The starting design was an 85-residue minibinder that laid two helices across strands, helices and loops of its target, an N-acetyltransferase from Bradyrhizobium.

Target sequence: MPHATLEIRLLTRADAAIYRRIRLEALAAHPEAFASTFAREQEKPLPWFEERLTISDVFGAFIAGELVGVAGFWRQDGLQTMHKADLWGMYVRSSAGRSGVGRRLVDTVVAHAAKHVEKLQLSVASQNEPALRLYRAAGFVEYGREVKALKQNGRYFDEVLMKMFVDGSGK

Starting binder: NEEIKKMLRKMIDFLQNIRAVLYAELSELERELKENNEKDKKGGKKSKDKARELERKMREVQAKISFLSSIISVLRVMLRALLRQ

The predicted pose of the binder on its target:
Amino acid sequence: MPHATLEIRLLTRADAAIYRRIRLEALAAHPEAFASTFAREQEKPLPWFEERLTISDVFGAFIAGELVGVAGFWRQDGLQTMHKADLWGMYVRSSAGRSGVGRRLVDTVVAHAAKHVEKLQLSVASQNEPALRLYRAAGFVEYGREVKALKQNGRYFDEVLMKMFVDGSGK
Amino acid sequence: NEEIKKMLRKMIDFLQNIRAVLYAELSELERELKENNEKDKKGGKKSKDKARELERKMREVQAKISFLSSIISVLRVMLRALLRQ
Repeated sequence: MPHATLEIRLLTRADAAIYRRIRLEALAAHPEAFASTFAREQEKPLPWFEERLTISDVFGAFIAGELVGVAGFWRQDGLQTMHKADLWGMYVRSSAGRSGVGRRLVDTVVAHAAKHVEKLQLSVASQNEPALRLYRAAGFVEYGREVKALKQNGRYFDEVLMKMFVDGSGK
Repeated sequence: NEEIKKMLRKMIDFLQNIRAVLYAELSELERELKENNEKDKKGGKKSKDKARELERKMREVQAKISFLSSIISVLRVMLRALLRQ
């Protein structure tokens, strides 16, 4: 088959339906990786997903016109915290996992963050070694660990807390 | 107030659509610059002049994106505060 070009772009309200589909796919595939659940979001109507695309920046990765990955950027609201943002909701469909999509999404969010904030943060399940390697390679460093960050079906999952200063400060 | 939330959603949506078009333009300029640089086997003056022009256009588009993003950020803070009520 011909090599398909990877395109990354911001999702807008008009993309709510495809965003809903990949978001629910992510929650079903990796319930331990997110602070929300398939069951909770499955019941939300389309306008709920439209609102999420209205109040935050979500980048989508497309191959052959198909949405195969997402990563969100959420600038913090407070006057004392608005110099910071969170990378959240990162997911790449397994069929696209070896094509560099994950790194391209992370790099896109980092470049976006550098225009708007001083610090980009994220949390990631401590057992998610592929994601930890991805974020370290992109330049994130660990600053903490939240023990028992998530509880699912009687199991606890720790989260590694990571950061990057995107303004060149190095702190 | 529901009417203020509706207005903010419309304003954010409008600006986000404009910003999405600008990001698409930036992506196209980035592709053109990459192709131009890959064709420059001898470092010719025409290729270097084209690269400078593309880079200038990219900076102009990036400035527009940054300006719109600043406005969107303020509107989002307002909307998110109303949604918490």

Helix 1 paired R9, D13 and R19 with target E51, R13 and D57, respectively. Helix 2 reached target D57 with R76 and target D77 with R80. Residues belong to the binder unless labelled as the target's. All structures and binding outcomes here are predictions, untested by experiment. Each design was made from, and compared with, the best so far, called the incumbent.

## Design 1: S73→Y

On helix 2, S73 hydrogen-bonded to target R75. Replacing it with tyrosine raised predicted affinity greatly, and the mutation was kept. Y73 lay against target R75 and M82 and hydrogen-bonded to the target Q76 backbone, probably covering surface that serine could not reach.

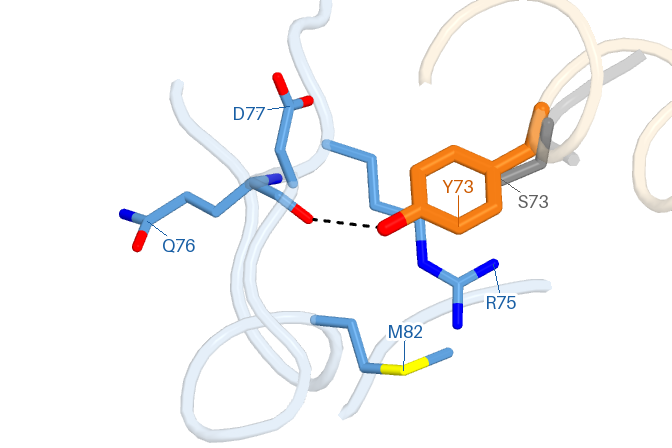
S73→Y beside target R75, Q76, D77 and M82, with the old side chain gray, the new one orange and target residues blue. Each close-up shows one of several predicted models, with close polar atoms joined by dashes; some don't hold up in repeat predictions, and the text doesn't count them.

## Design 2: D13→G, R80→K, R84→I

D13 touched target R13, while R80 and R84 formed salt bridges with target D77. R80 also hydrogen-bonded to the backbone of target I55 and R75. Computed binding went down sharply. K80 retained the salt bridge but neither backbone bond, I84 made no steady contact, and G13 only grazed its partner. Any of these losses may have contributed.

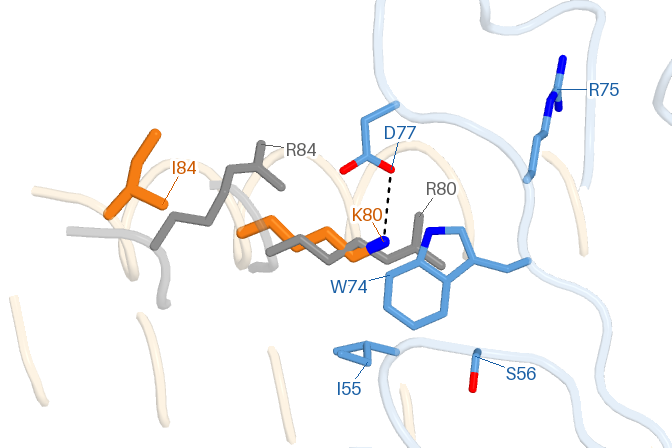
R80→K and R84→I near target I55, W74, R75 and D77.

## Design 3: R76→I

R76 paired with target D57 and hydrogen-bonded to the backbone of target T54 and S56. The isoleucine design ranked lower. I76 still touched target I55, but nonpolar contact apparently could not replace arginine's charge and hydrogen bonds.

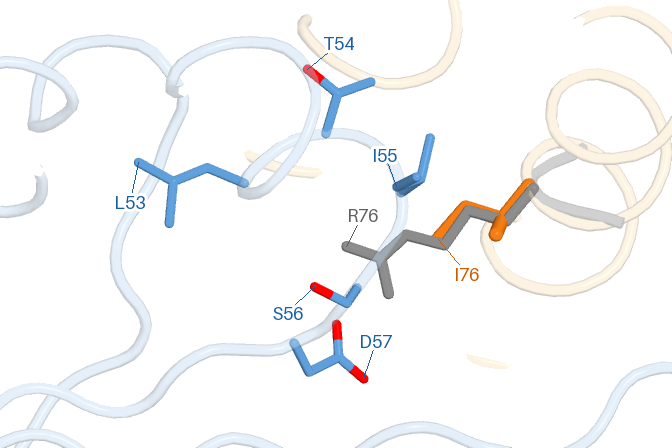
R76→I with target T54, I55, S56 and D57.

## Design 4: Y23→F, E35→D

On helix 1, Y23 rested on target L10 and hydrogen-bonded to target H112; E35 had no lasting contact. Predicted binding was improved, and both mutations were carried forward. F23 nestled against target L10 and F59, while D35 stayed unengaged. That nonpolar patch may suit a ring without a hydroxyl, although neither mutation was tested alone.

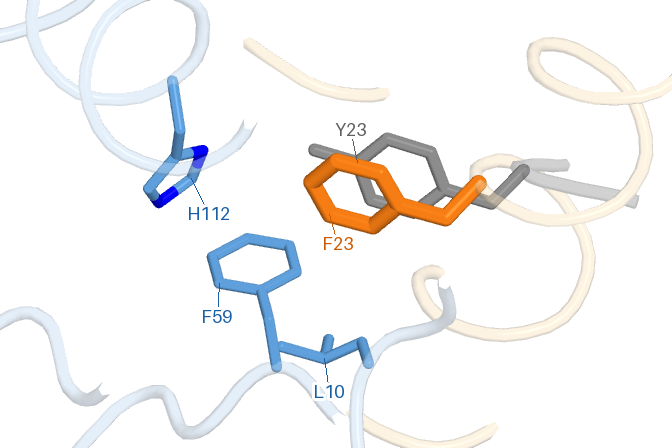
Y23→F among target L10, F59 and H112.

## Design 5: R9→M, A20→P

R9 formed a salt bridge with target E51, and A20 brushed target L10 and T12. These mutations were predicted to destabilize the complex severely. M9 touched target R13, E50, E51 and T54 without a charge to pair, and P20 lost contact. Proline, lacking a backbone hydrogen-bond donor, may also have distorted helix 1.

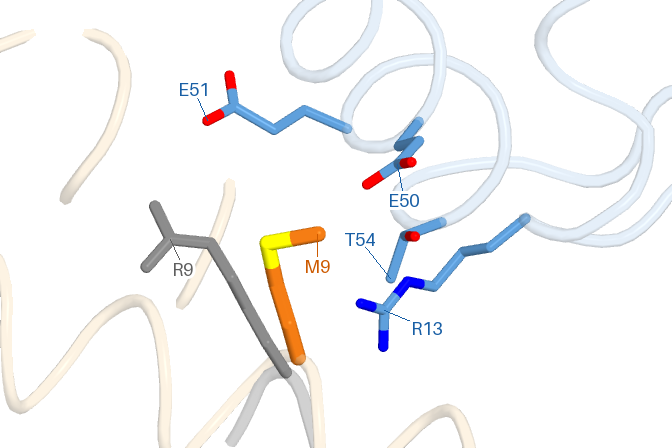
R9→M beside target R13, E50, E51 and T54.

## Design 6: R9→V, A20→K

Again the mutations replaced the partner of target E51 and the alanine near target L10. Predicted affinity decreased. V9 touched target R13 and T54 but lost the salt bridge, while K20 met target T12 and the positively charged target R9. Lost attraction and new repulsion were both plausible causes.

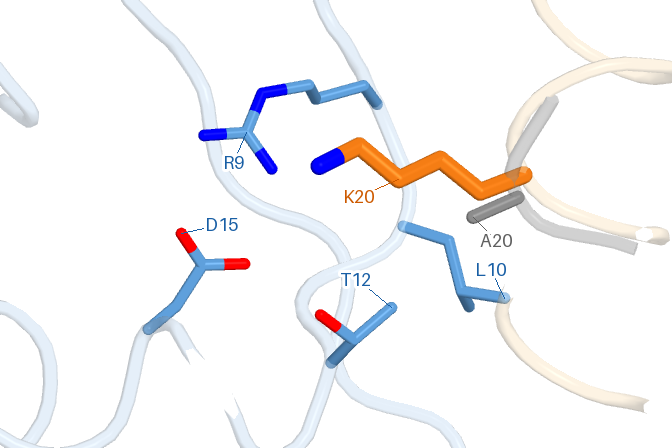
A20→K near target R9, L10, T12 and D15.

## Design 7: A20→Q, S27→G, R76→K

A20 and S27 lightly touched target L10 and I8, respectively, whereas R76 gripped target T54 through D57. This design ranked far lower. Q20 and G27 made no steady contacts, and K76 kept the salt bridge but lost the bond to target T54. Lysine's single amine may be a poor substitute for arginine's branched end, and glycine may have loosened the helix.

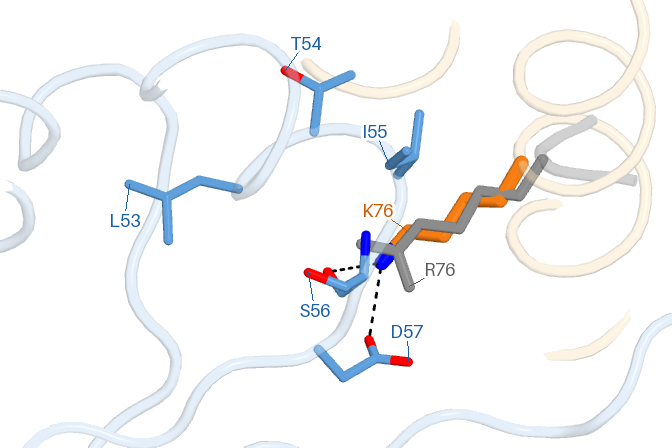
R76→K with target T54, I55, S56 and D57.

## Design 8: K34→L

K34, on helix 1, had no regular partner on the target. With leucine there, predicted binding was essentially unchanged, and the incumbent stayed. L34 found no partner either, which probably explains the indifference.

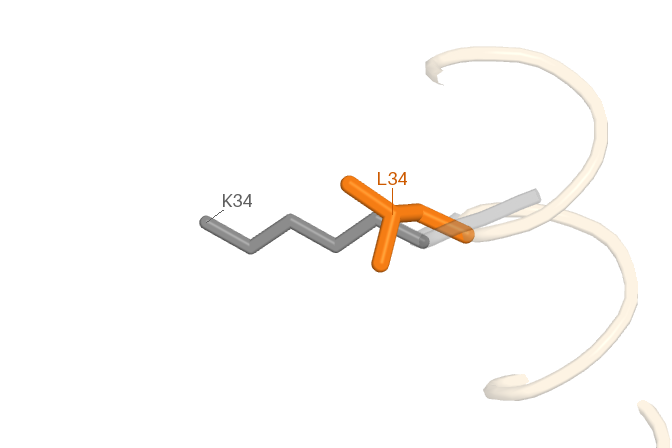
K34→L, with no target residue close enough to draw.

## Design 9: D13→N, V77→G

D13 now only grazed target R13, and V77 leaned on target D77. Computed binding held about level, so neither mutation was kept. N13 contacted target R13 and hydrogen-bonded to target T54, but G77 gave up most of valine's contact and Y73 lost its bonds to the target backbone. Gains and losses may have cancelled.

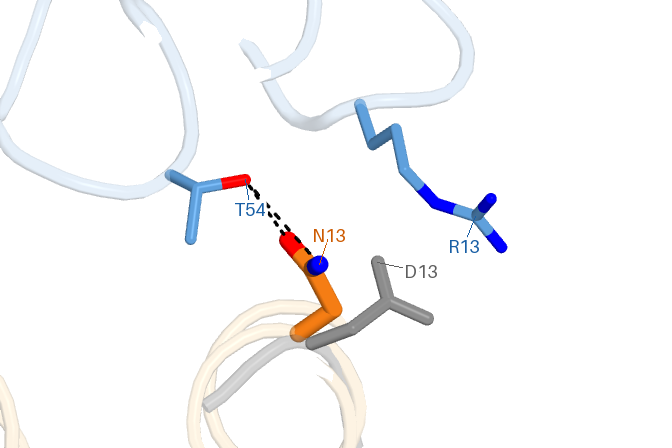
D13→N beside target R13 and T54.

## Design 10: Q16→N, S27→Y, R31→N

Q16 lay against target L10 and T12, S27 skimmed target I8, and R31 was unengaged. The triple mutant ranked higher and became the incumbent. Y27 stretched along target L6, E7 and I8, hydrogen-bonding to the target L6 backbone and target R104. N16 and N31 made only faint contacts, suggesting that the tyrosine mattered most.

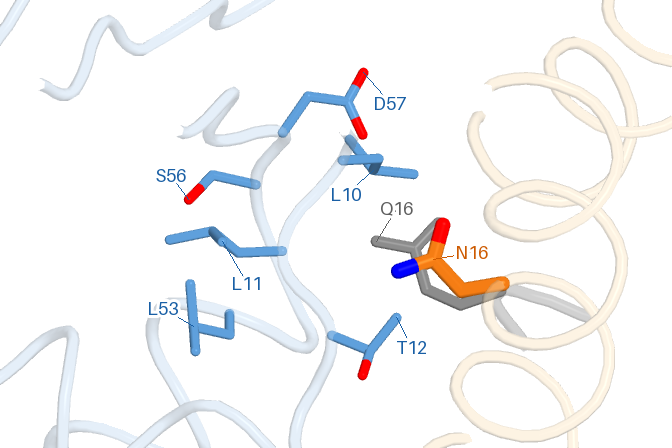
Q16→N near target L10, L11, T12 and L53.

## Design 11: Y27→S

Y27, which covered the target strand from L6 to I8, was returned to serine. Predicted binding was reduced. S27 barely reached target E7, I8 and R104, so in this background tyrosine was the better residue, probably through its greater reach.

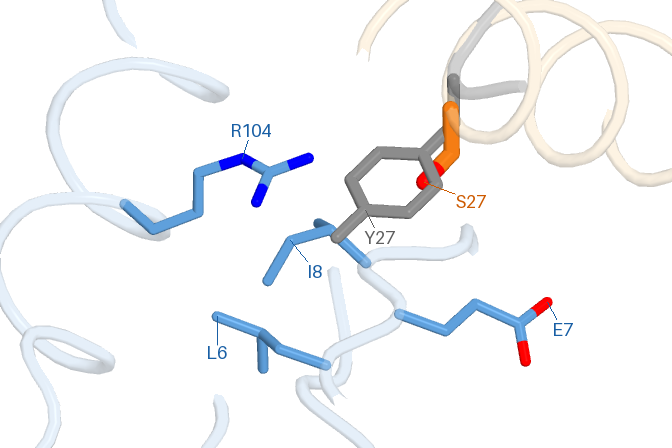
Y27→S beside target L6, E7, I8 and R104.

## Design 12: D13→S, F23→R, Y73→F, R76→K

D13 paired with target R13, F23 sat on target L10 and F59, and Y73 and R76 both hydrogen-bonded to the target backbone. Predicted affinity fell steeply. The binder could not be placed reliably, leaving its new contacts unknown. A charge on the nonpolar patch and fewer hydrogen-bond donors were possible causes.

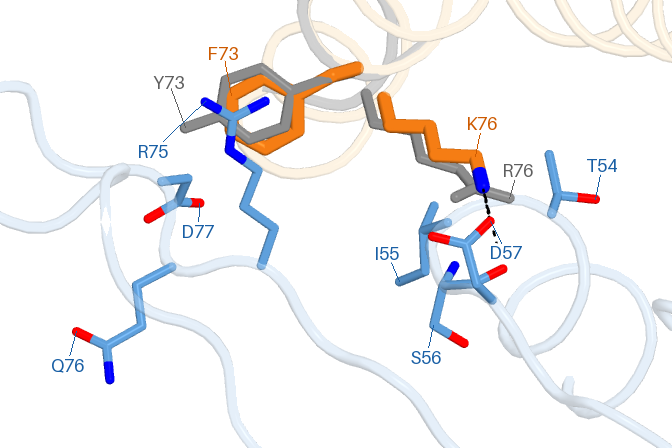
R76→K and Y73→F near target T54, S56, D57, R75 and Q76.

## Design 13: A20→S, Y27→S, I72→V, L83→M

A20 touched target L10, Y27 covered target L6 to I8, I72 had no steady contact, and L83 brushed target E51. Together the mutations were predicted to stabilize the complex, and all four were kept. S20 hydrogen-bonded to the target L10 backbone, and S27 now bonded to the target I8 backbone and target R104. V72 and M83 added no contacts. Because Y27→S alone had ranked lower, its effect apparently depended on the other mutations, perhaps through a closer seating of helix 1.

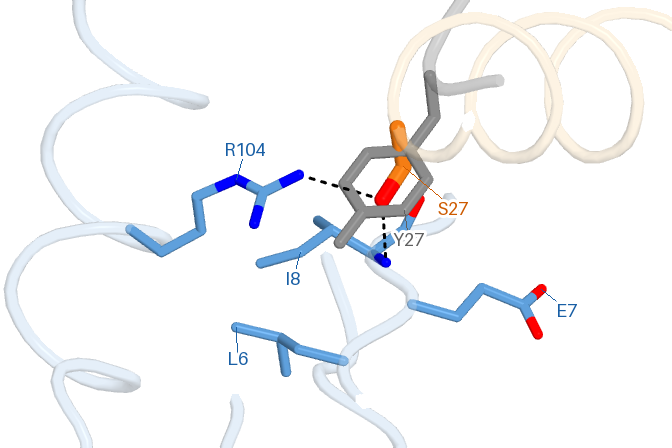
Y27→S with target L6, E7, I8 and R104.

## Design 14: R9→N, N16→W

R9 engaged target E51 and T54, and N16 rested on target L10. Computed binding dropped far below the incumbent's. No dependable binding geometry emerged, so contacts could not explain the drop; lost charge or crowding by tryptophan might.

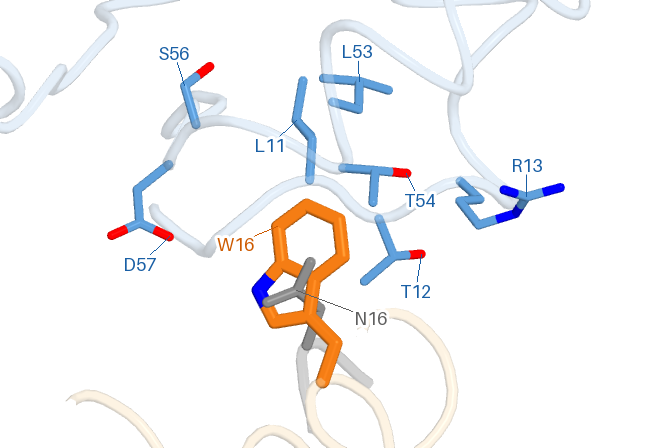
N16→W near target L11, T12, L53 and T54.

## Design 15: R9→Y, E30→P

R9 and E30 formed salt bridges with target E51 and R104, respectively. The design ranked lower. Y9 hydrogen-bonded to target E51, but both salt bridges disappeared, as did the bonds from S27 to target R104. Lost charge pairing and a proline-strained helix could each have contributed.

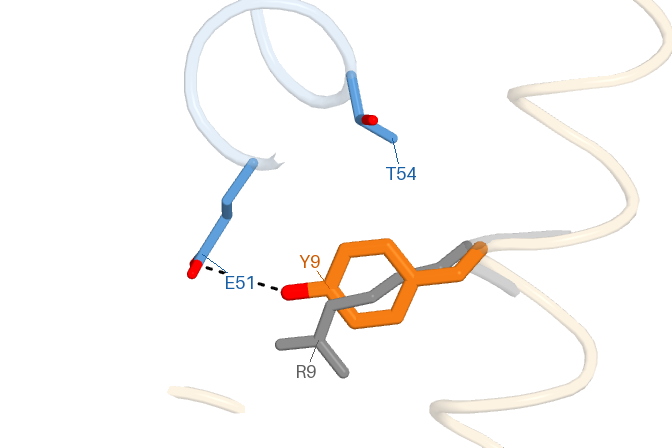
R9→Y beside target E51 and T54.

## What the predictions favor

Design 13 was the best overall and ranked far higher than the start. It carried Q16→N, A20→S, Y23→F, R31→N, E35→D, I72→V, S73→Y and L83→M.

Final binder: NEEIKKMLRKMIDFLNNIRSVLFAELSELENELKDNNEKDKKGGKKSKDKARELERKMREVQAKISFLSSIVYVLRVMLRALMRQ

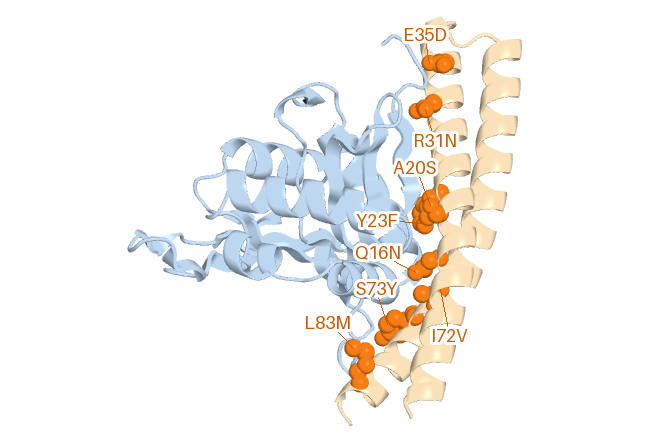
The final complex, with the target pale blue, the binder pale orange and side chains that differ from the start as orange spheres.

On helix 2, single mutations give the clearest guidance: the predictions favor tyrosine at 73 against target R75 and M82, and arginine at 76 to engage target D57 and the adjacent backbone.

Combined mutations suggest, less certainly, arginines at 9 and 80 facing target E51 and D77, phenylalanine at 23 on target L10 and F59, a small residue such as serine at 20, and glutamate at 30 opposite target R104. Position 27 can use tyrosine or serine, depending on the surrounding sequence.

The predictions argue, tentatively, against proline in helix 1, bulk at 16, positive charge at 20 or 23, and treating lysine as interchangeable with an arginine that bonds to the target's backbone.